# Side-chain changes in a minibinder for a MarR-type protein

The target is a bacterial HTH marR-type domain-containing protein.

Target sequence: MRRAGKELDLKAQVLKRYQELLKERNEIDGELKGLEIYLKSVGSVKAPRKSRKSTKSTGKKKGSATEMILSVIGKHGDGVSIDQIMKETGLGRQTVNGVLNRMKKEKKVKAVKRGIYVKS

Starting minibinder: SPEEMEDAYEAEDIAVEVISPIIYFMSEAQYNAFIAKAIREYMRLKREGKLDEFKAYLEELKAELIAELLQ

Folding the sequences together gives this model.
């Protein structure tokens, strides 16, 4: 065994720890987001950048992308495509798909066929 | 074509589920590249009758992306 193997081991260790931290952070962010919505109920911050970002500013006031997407889906009771959601909300595909995936898990929407969503 | 569009949506739907833990840390370019690779591989595996290998491919692709994000 050698000290040379240490560099390979270090990369693996860092990747594993990063994945663990991402999982923990994702769980914490979800809980904080829910608590934030309940406690503030008014203009909260939000920045799309990354990292911790100032979710404090007011932006979409918290869940604003979710509200916009749900509003569009509600307007089209017979179903709405991802492309239509993007056009009406101005949101990027990455954001729309991320929110739709979460809302499907929360049973707030369902896909009636590929790419077409309705409120549950 | 309609069939290809349905395959693309299916591949993207599965891919989004796989990357959901890190999706907000990805740049738009990283997201688009991941989805493009997912769609291409889904259609290849479907033609070969090997769709059961699709999620394993996505997990490998995700692992590479995570390593890239750590740099």
């Amino acid at each position: 065994m050698r000290r040379a193997g240490k560099e390979l081991d270090l990369k693996a260790q860092v990747l594993k720890r990063y994945q663990e931290l991402l999982k923990e952070r994702n769980e914490i962010d979800g809980e904080l987001k829910g608590l934030e919505i309940y406690l503030k109920s008014v203009g909260s911050v939000k920045a799309p950048r990354k990292s911790r970002k100032s979710t404090k500013s007011t932006g979409k006031k918290k869940g604003s992308a979710t509200e916009m997407i749900l509003s569009v889906i509600g307007k089209h009771g017979d179903g709405v495509s991802i492309d239509q959601i993007m056009k009406e909300t101005g949101l990027g595909r990455q954001t729309v798909n991320g929110v739709l995936n979460r809302m499907k898990k929360e049973k707030k929407v369902k896909a009636v066929k590929r790419g077409i969503y309705v409120k549950s | 074509s309609p069939e290809e569009m349905e395959d693309a949506y299916e591949a993207e739907d599965i891919a989004v589920e796989v990357i959901s833990p890190i999706i907000y840390f990805m740049s738009e370019a990283q997201y688009n590249a991941f989805i493009a690779k997912a769609i291409r591989e889904y259609m290849r595996l479907k033609r070969e009758g090997k769709l059961d290998e699709f999620k394993a491919y996505l997990e490998e692709l995700k692992a590479e992306l995570i390593a890239e994000l750590l740099q």

All structures and effects on binding described here were predicted by computer, and none was measured in a laboratory.

## 1. Y9N and L70F

The binder's Tyr9, in helix 1, lay against target Ile82, Arg114 and Gly115 and hydrogen-bonded to Asp83. Its Leu70, in helix 3, had no regular contact. The calculation disfavored the pair, so the starting design remained the running best. No reliable complex emerged. Asparagine probably covered too little of the surface that the ring had occupied, although L70F may have contributed.

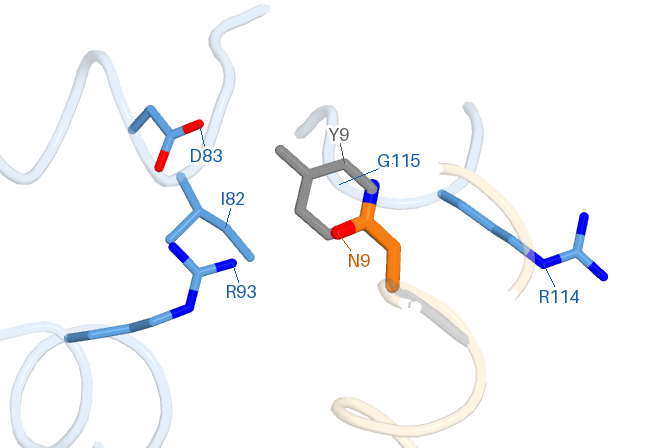
Y9N overlaid on the earlier pose near target Ile82, Asp83, Arg114 and Gly115, with the old side chain gray, the new one orange and target residues blue. Dashes in these pictures mark polar contacts in a single prediction; the discussion ignores those that don't recur across predictions.

## 2. E17D and S20D

The binder's Glu17, in helix 1, grazed target Asn101, while Ser20, in the following loop, grazed Asn101 and Lys105. Predicted affinity was higher, and this candidate became the running best.

With the binder repositioned, Asp17 hydrogen-bonded to Asn101 and formed a salt bridge with Lys105. Asp20 rested against target Arg102, made a backbone hydrogen bond to it, and bridged to both Arg102 and Lys105. Short acidic side chains appeared to suit this positively charged patch, though neither change was tested alone.

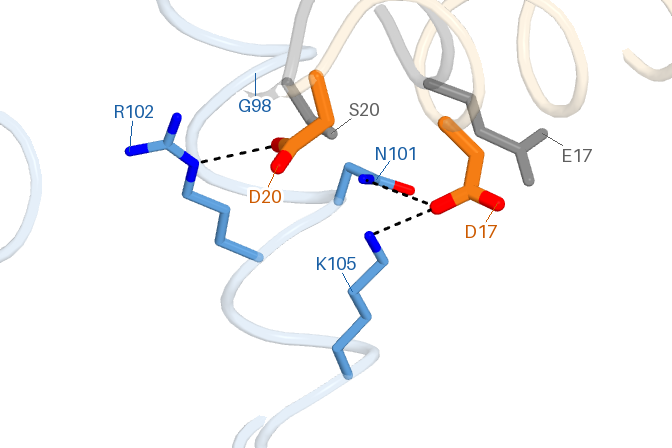
S20D and E17D beside target Gly98, Asn101, Arg102 and Lys105.

## 3. D13E

In the running best, Asp13 of helix 1 only brushed target Lys104 and Tyr117. Lengthening it gave a predicted gain and was carried forward. Glu13 formed a salt bridge with Lys104, as Asp13 had in the starting pose. The extra methylene group probably restored the reach needed after the binder moved.

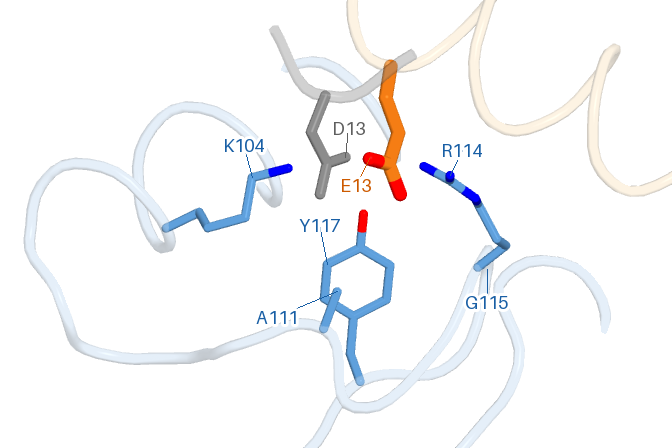
D13E near target Lys104, Ala111, Arg114 and Tyr117.

## 4. P21F and E28G

The binder's loop residue Pro21 lightly touched target Tyr18, and Glu28, in helix 2, lightly touched target Gln94. This candidate was a far poorer predicted binder and was dropped.

Phe21 leaned against Tyr18 and Gly28 stayed at the fringe of Gln94, but the binder moved and its Glu6 lost contact with target Arg114. Removing a proline and adding a helical glycine both increase backbone freedom, which may have outweighed the aromatic contact.

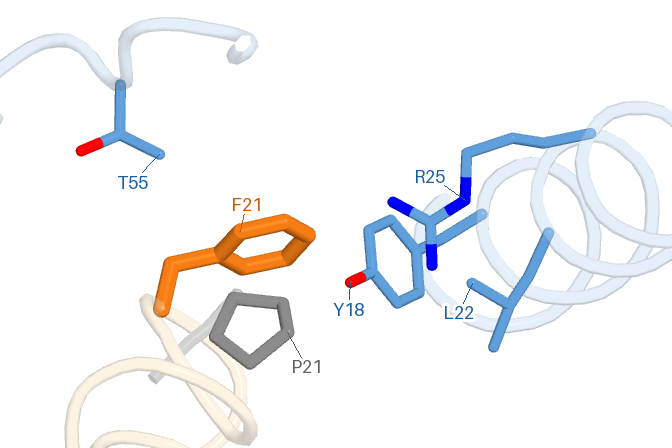
P21F near target Tyr18, Leu22, Arg25 and Thr55.

## 5. E28F

The binder's Glu28, with its marginal contact to target Gln94, was next changed alone. Phenylalanine was predicted to be harmful and was not kept. The ring did settle against Gln94 in an altered pose, so added contact did not ensure a predicted gain. Losing a negative charge near a basic target may have mattered.

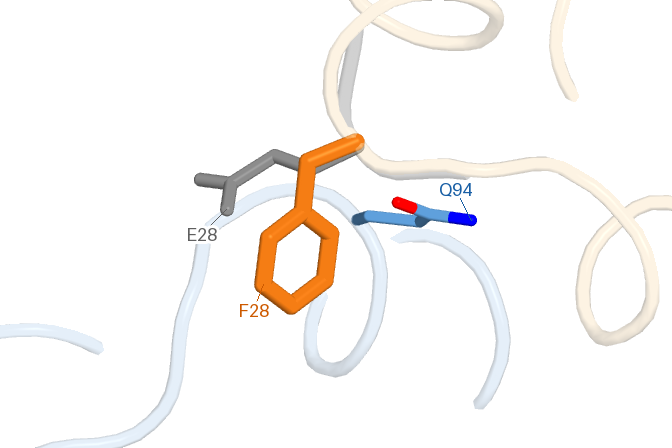
E28F beside target Gln94, with the old binder overlaid on the new pose.

## 6. D17T and Y31L

The binder's Asp17 formed a salt bridge with target Lys105. Its Tyr31, in helix 2, lay against target Gln94 and hydrogen-bonded to Asn97. A large predicted loss followed, and the running best stood. The candidate could not be placed with confidence. Threonine lacks the charge and leucine lacks the ring and hydroxyl, so either change could have been responsible.

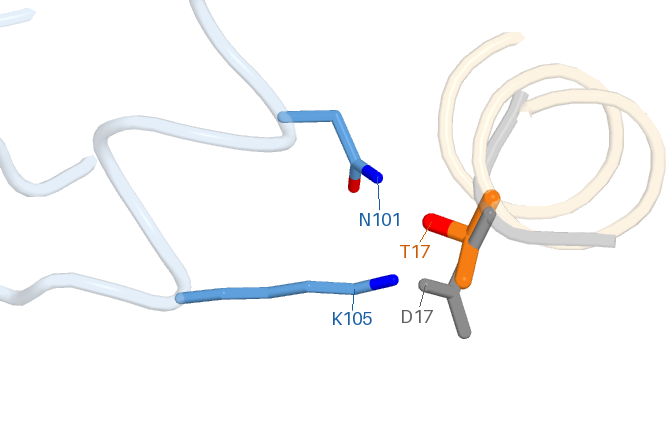
D17T overlaid on the earlier pose near target Asn101 and Lys105.

## 7. E6K and E10Y

Glu6 and Glu10 of helix 1 both rested against target Arg114, and Glu10 formed a salt bridge with it. Predicted affinity was lower, so both glutamates stayed.

Lys6 still touched Arg114, but Tyr10 found no lasting partner, and the binder's Glu12 no longer nestled against target Arg93. Removing the salt bridge while placing a positive charge beside the arginine was the likely cost.

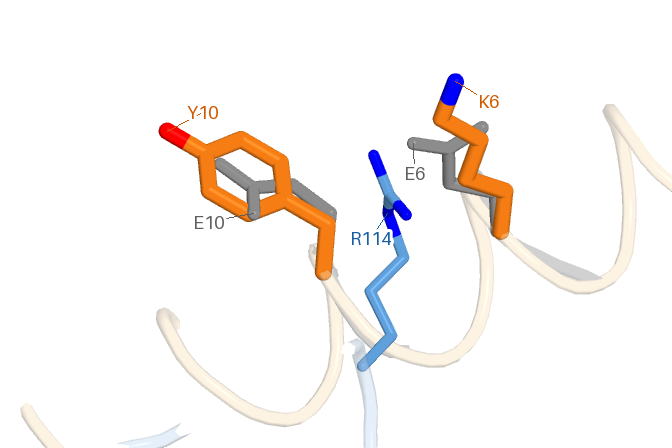
E6K and E10Y near target Arg114, with the old binder overlaid on the new pose.

## 8. E13F

The binder's Glu13 held a salt bridge with target Lys104. The calculation strongly disfavored phenylalanine, and glutamate was retained. Phe13 lay against Lys104 and target Ala111, but this nonpolar contact apparently could not replace the charge pair. Together with D13E, the result suggested that both charge and reach mattered.

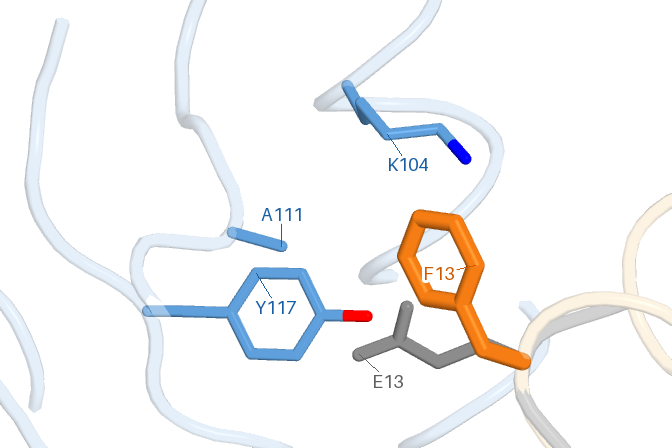
E13F near target Lys104, Ala111 and Tyr117, with the old binder overlaid on the new pose.

## 9. E13A and M26I

This candidate changed Glu13, the partner of target Lys104, along with the loop residue Met26, whose backbone hydrogen-bonded to target Gln94. The pair was predicted to be very harmful and was discarded. No dependable pose was found. Losing the salt bridge was a plausible cause, as with E13F, but a β-branched isoleucine might also have distorted the loop.

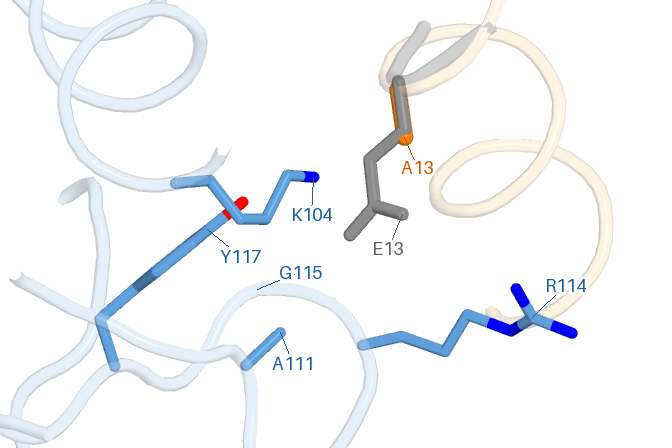
E13A overlaid on the earlier pose near target Lys104, Ala111, Arg114 and Tyr117.

## 10. Y24F and M43R

The binder's loop residue Tyr24 lay over target Gly98 and Arg102, hydrogen-bonding to Arg102 and the Val99 backbone. Met43, in helix 2, had no regular contact. The calculation favored this candidate, which became the running best.

In an adjusted pose, Phe24 fitted against Gly98, Val99 and Arg102, while the binder's Ile23 gave up its packing with target Gln94. A ring without a hydroxyl may have sat more snugly on this helix, where glycine leaves room. Arg43 did not engage the target, but an indirect contribution could not be excluded.

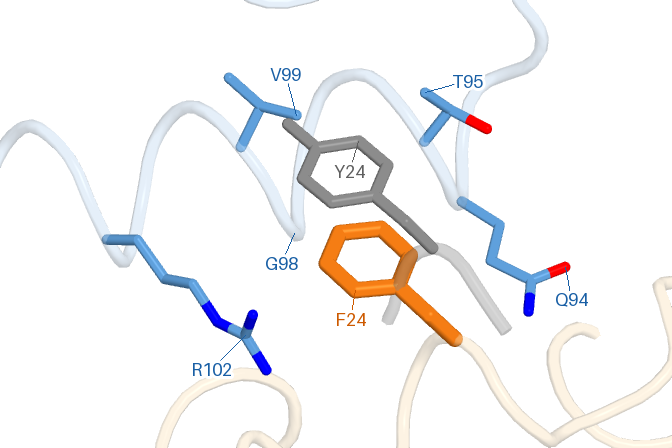
Y24F among target Gln94, Thr95, Gly98, Val99 and Arg102.

## 11. R47K

Arg47, in the binder's helix 2, had no persistent contact with the target. Lysine was predicted to be harmless but offered no advantage, so the running best was unchanged. Although the binder moved, Lys47 also stayed clear of the target, as might be expected for a like-charged replacement away from the interface.

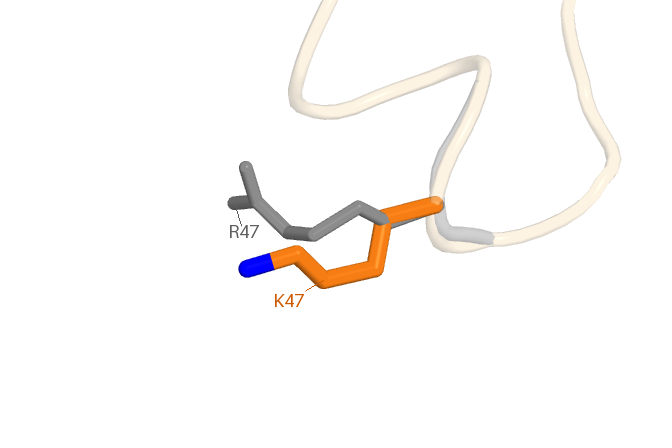
R47K, with the old binder overlaid on the new pose and no target residue close enough to draw.

## 12. E12N and E13F

Glu12 of helix 1 lay along target Arg93, formed a salt bridge with it and hydrogen-bonded to Asn97. Its neighbor Glu13 paired with target Lys104. Predicted affinity was much lower, and neither change was kept. The complex became uncertain, probably because these acidic anchors were gone. Since E13F alone had been strongly disfavored, the candidate revealed little about Asn12.

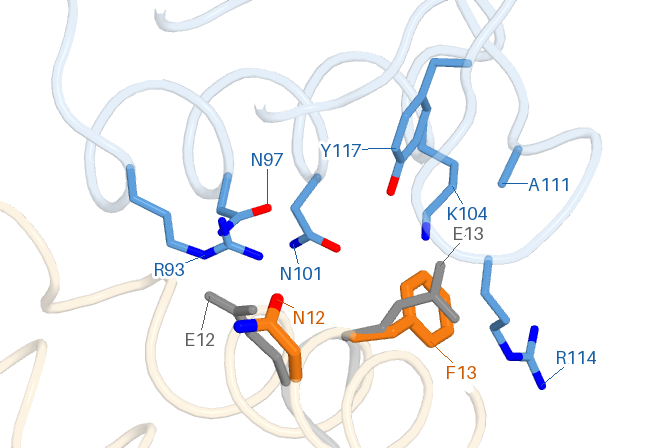
E13F and E12N overlaid on the earlier pose near target Arg93, Asn97 and Lys104.

## 13. E6L and F24Y

The binder's Glu6 now only skimmed target Arg114, while Phe24 sat against target Gly98, Val99 and Arg102. The result was a predicted loss, and the running best was retained.

Leu6 rested against Arg114, but Tyr24 kept only a faint contact with Val99. As the binder moved, its Ile23 regained packing with target Gln94 and its Asp20 lost a hydrogen bond to target Asn101. This supported a preference for phenylalanine at position 24, although E6L prevented a clean comparison.

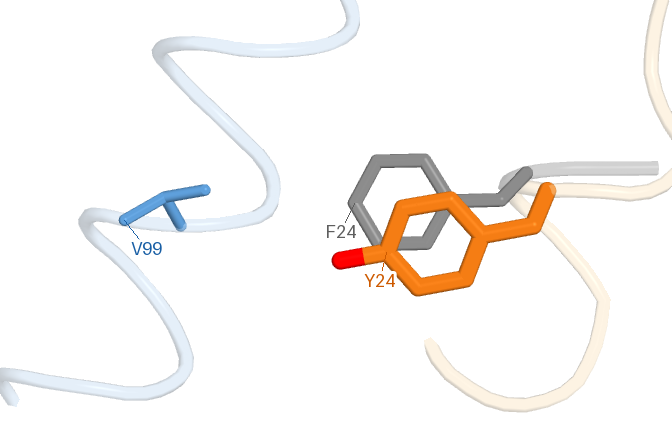
F24Y near target Val99, with the old binder overlaid on the new pose.

## 14. E12Q and A67Y

The binder's Glu12 engaged target Arg93 and Asn97, whereas Ala67, in helix 3, had no regular contact. The calculation strongly disfavored this pair, which was set aside. No trustworthy binding arrangement was obtained. Glutamine keeps the length of glutamate without its charge, suggesting that the salt bridge mattered, but the bulky Tyr67 could also have disturbed the binder's fold.

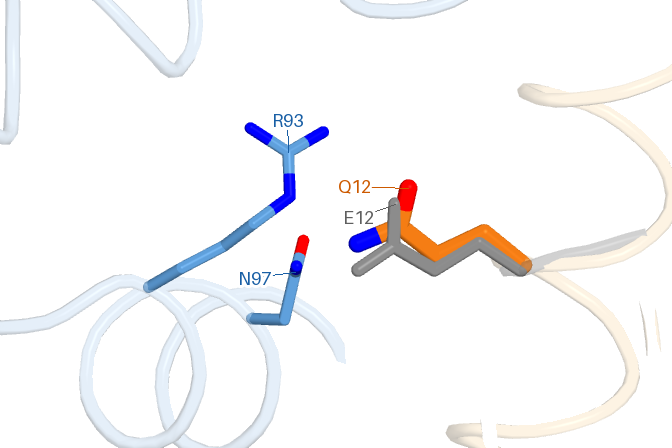
E12Q overlaid on the earlier pose near target Arg93 and Asn97.

## 15. V16S

Val16, in helix 1, nestled between target Asn97 and Asn101. Serine gave a large predicted loss, so valine stayed. This change alone left the binder without a credible placement. Although both target residues are polar, the site apparently needed valine's nonpolar bulk to fill the space between them.

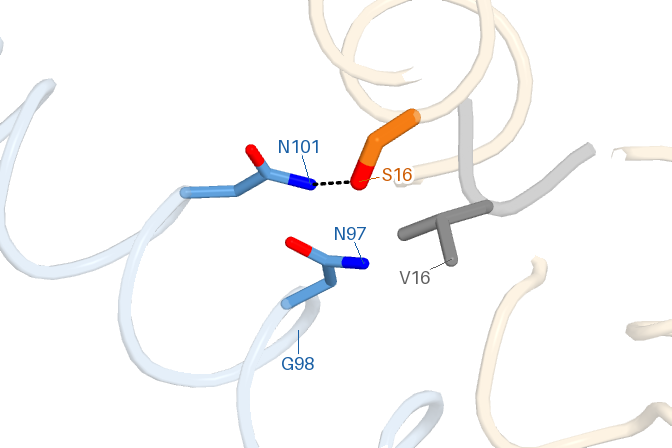
V16S near target Asn97, Gly98 and Asn101.

## 16. P21D

By this stage, the binder's Pro21 had no consistent target contact. Predicted affinity with aspartate was about the same, and the change was not adopted.

Asp21 touched and hydrogen-bonded to target Gln19. The binder's Ile23, Phe25 and Leu70 gained contacts with target Gln94, Leu15 and Ala12, respectively, while its Asp20 no longer rested against target Arg102. These effects may have canceled. Proline was evidently dispensable, so its removal alone was unlikely to explain the result of P21F with E28G.

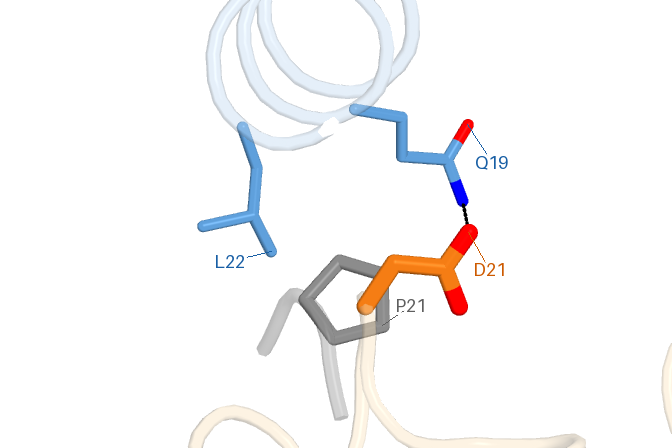
P21D near target Gln19 and Leu22.

## 17. S27N and E28K

The binder's Ser27, in the loop, and Glu28, in helix 2, each only brushed target Gln94. The candidate was a much poorer predicted binder and was not kept. Its position on the target was unresolved, and such faint contacts did not explain why. Charge reversal near target Arg93, or loss of a serine that could cap helix 2, may have contributed.

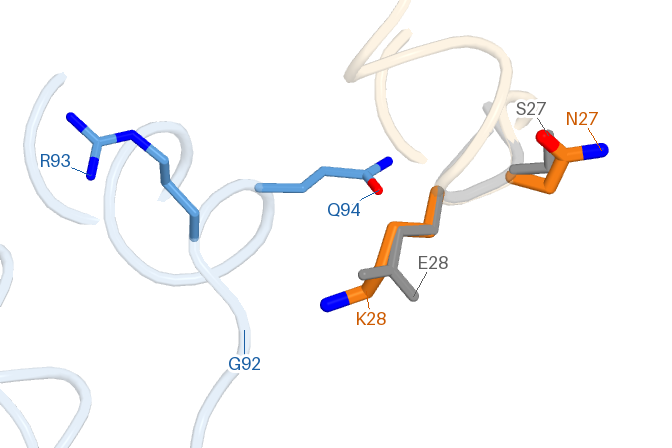
S27N and E28K overlaid on the earlier pose near target Gly92, Arg93 and Gln94.

## 18. E12D and F24M

The binder's Glu12 reached target Arg93 and Asn97, and its Phe24 covered target Gly98, Val99 and Arg102. The changes were predicted to be very harmful, leaving the running best in place. No convincing complex was found. Aspartate may have been too short despite its charge, or flexible methionine may have been a poor substitute for a flat ring.

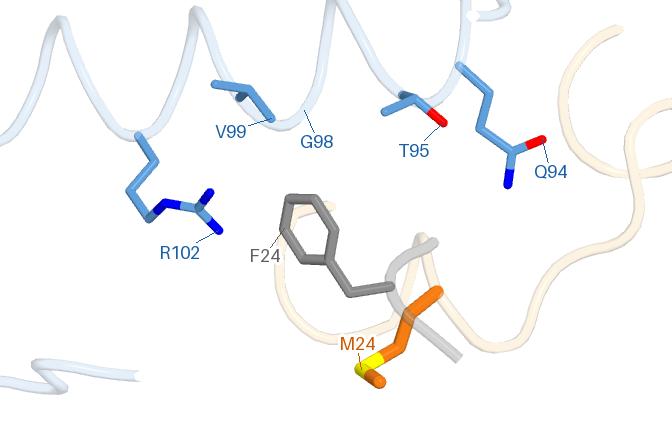
F24M among target Gln94, Thr95, Gly98, Val99 and Arg102.

## The final design and what the target favors

Candidate 10 was the best overall, carrying D13E, E17D, S20D, Y24F and M43R. It was a far better predicted binder than the starting design, and its interface was modeled with confidence.

Final minibinder: SPEEMEDAYEAEEIAVDVIDPIIFFMSEAQYNAFIAKAIREYRRLKREGKLDEFKAYLEELKAELIAELLQ

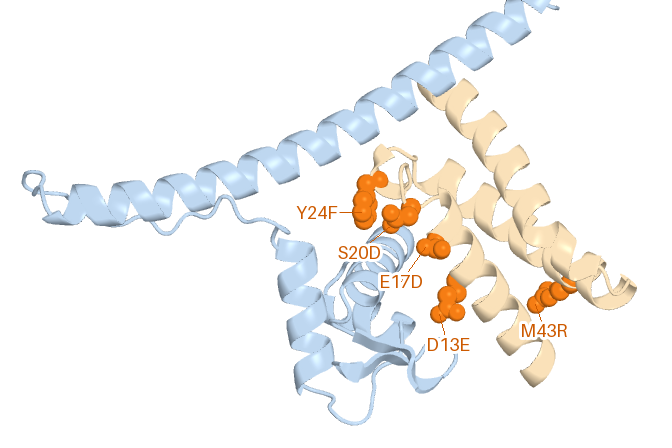
The final complex, with the target pale blue, the binder pale orange and side chains that differ from the start as orange spheres.

The predictions favored acidic binder residues matched in length to the target's basic ones. Glu10 paired with target Arg114, Glu12 with Arg93 and Glu13 with Lys104, while the shorter Asp17 and Asp20 shared Lys105 and Asp20 also engaged Arg102. The evidence was clearest for Glu13, which was tested alone.

They also favored a compact nonpolar valine at binder position 16, between target Asn97 and Asn101, and probably phenylalanine at 24, over target Gly98, Val99 and Arg102. The binder's Tyr9, against target Arg114 and Gly115, and Tyr31, against target Gln94 and Asn97, appeared worth keeping, though each was changed only in a pair. In the binder's loop, Ile23 and Met26 made backbone hydrogen bonds to target Gln94, and Phe25 met target Tyr18.

The calculation disfavored candidates that removed the acidic anchors, replaced Val16 with a small polar residue, or exchanged Glu28, despite its slight contact. New aromatic contacts did not compensate for lost charges, so the predictions favored preserving well-placed salt bridges and close packing over simply adding contact area.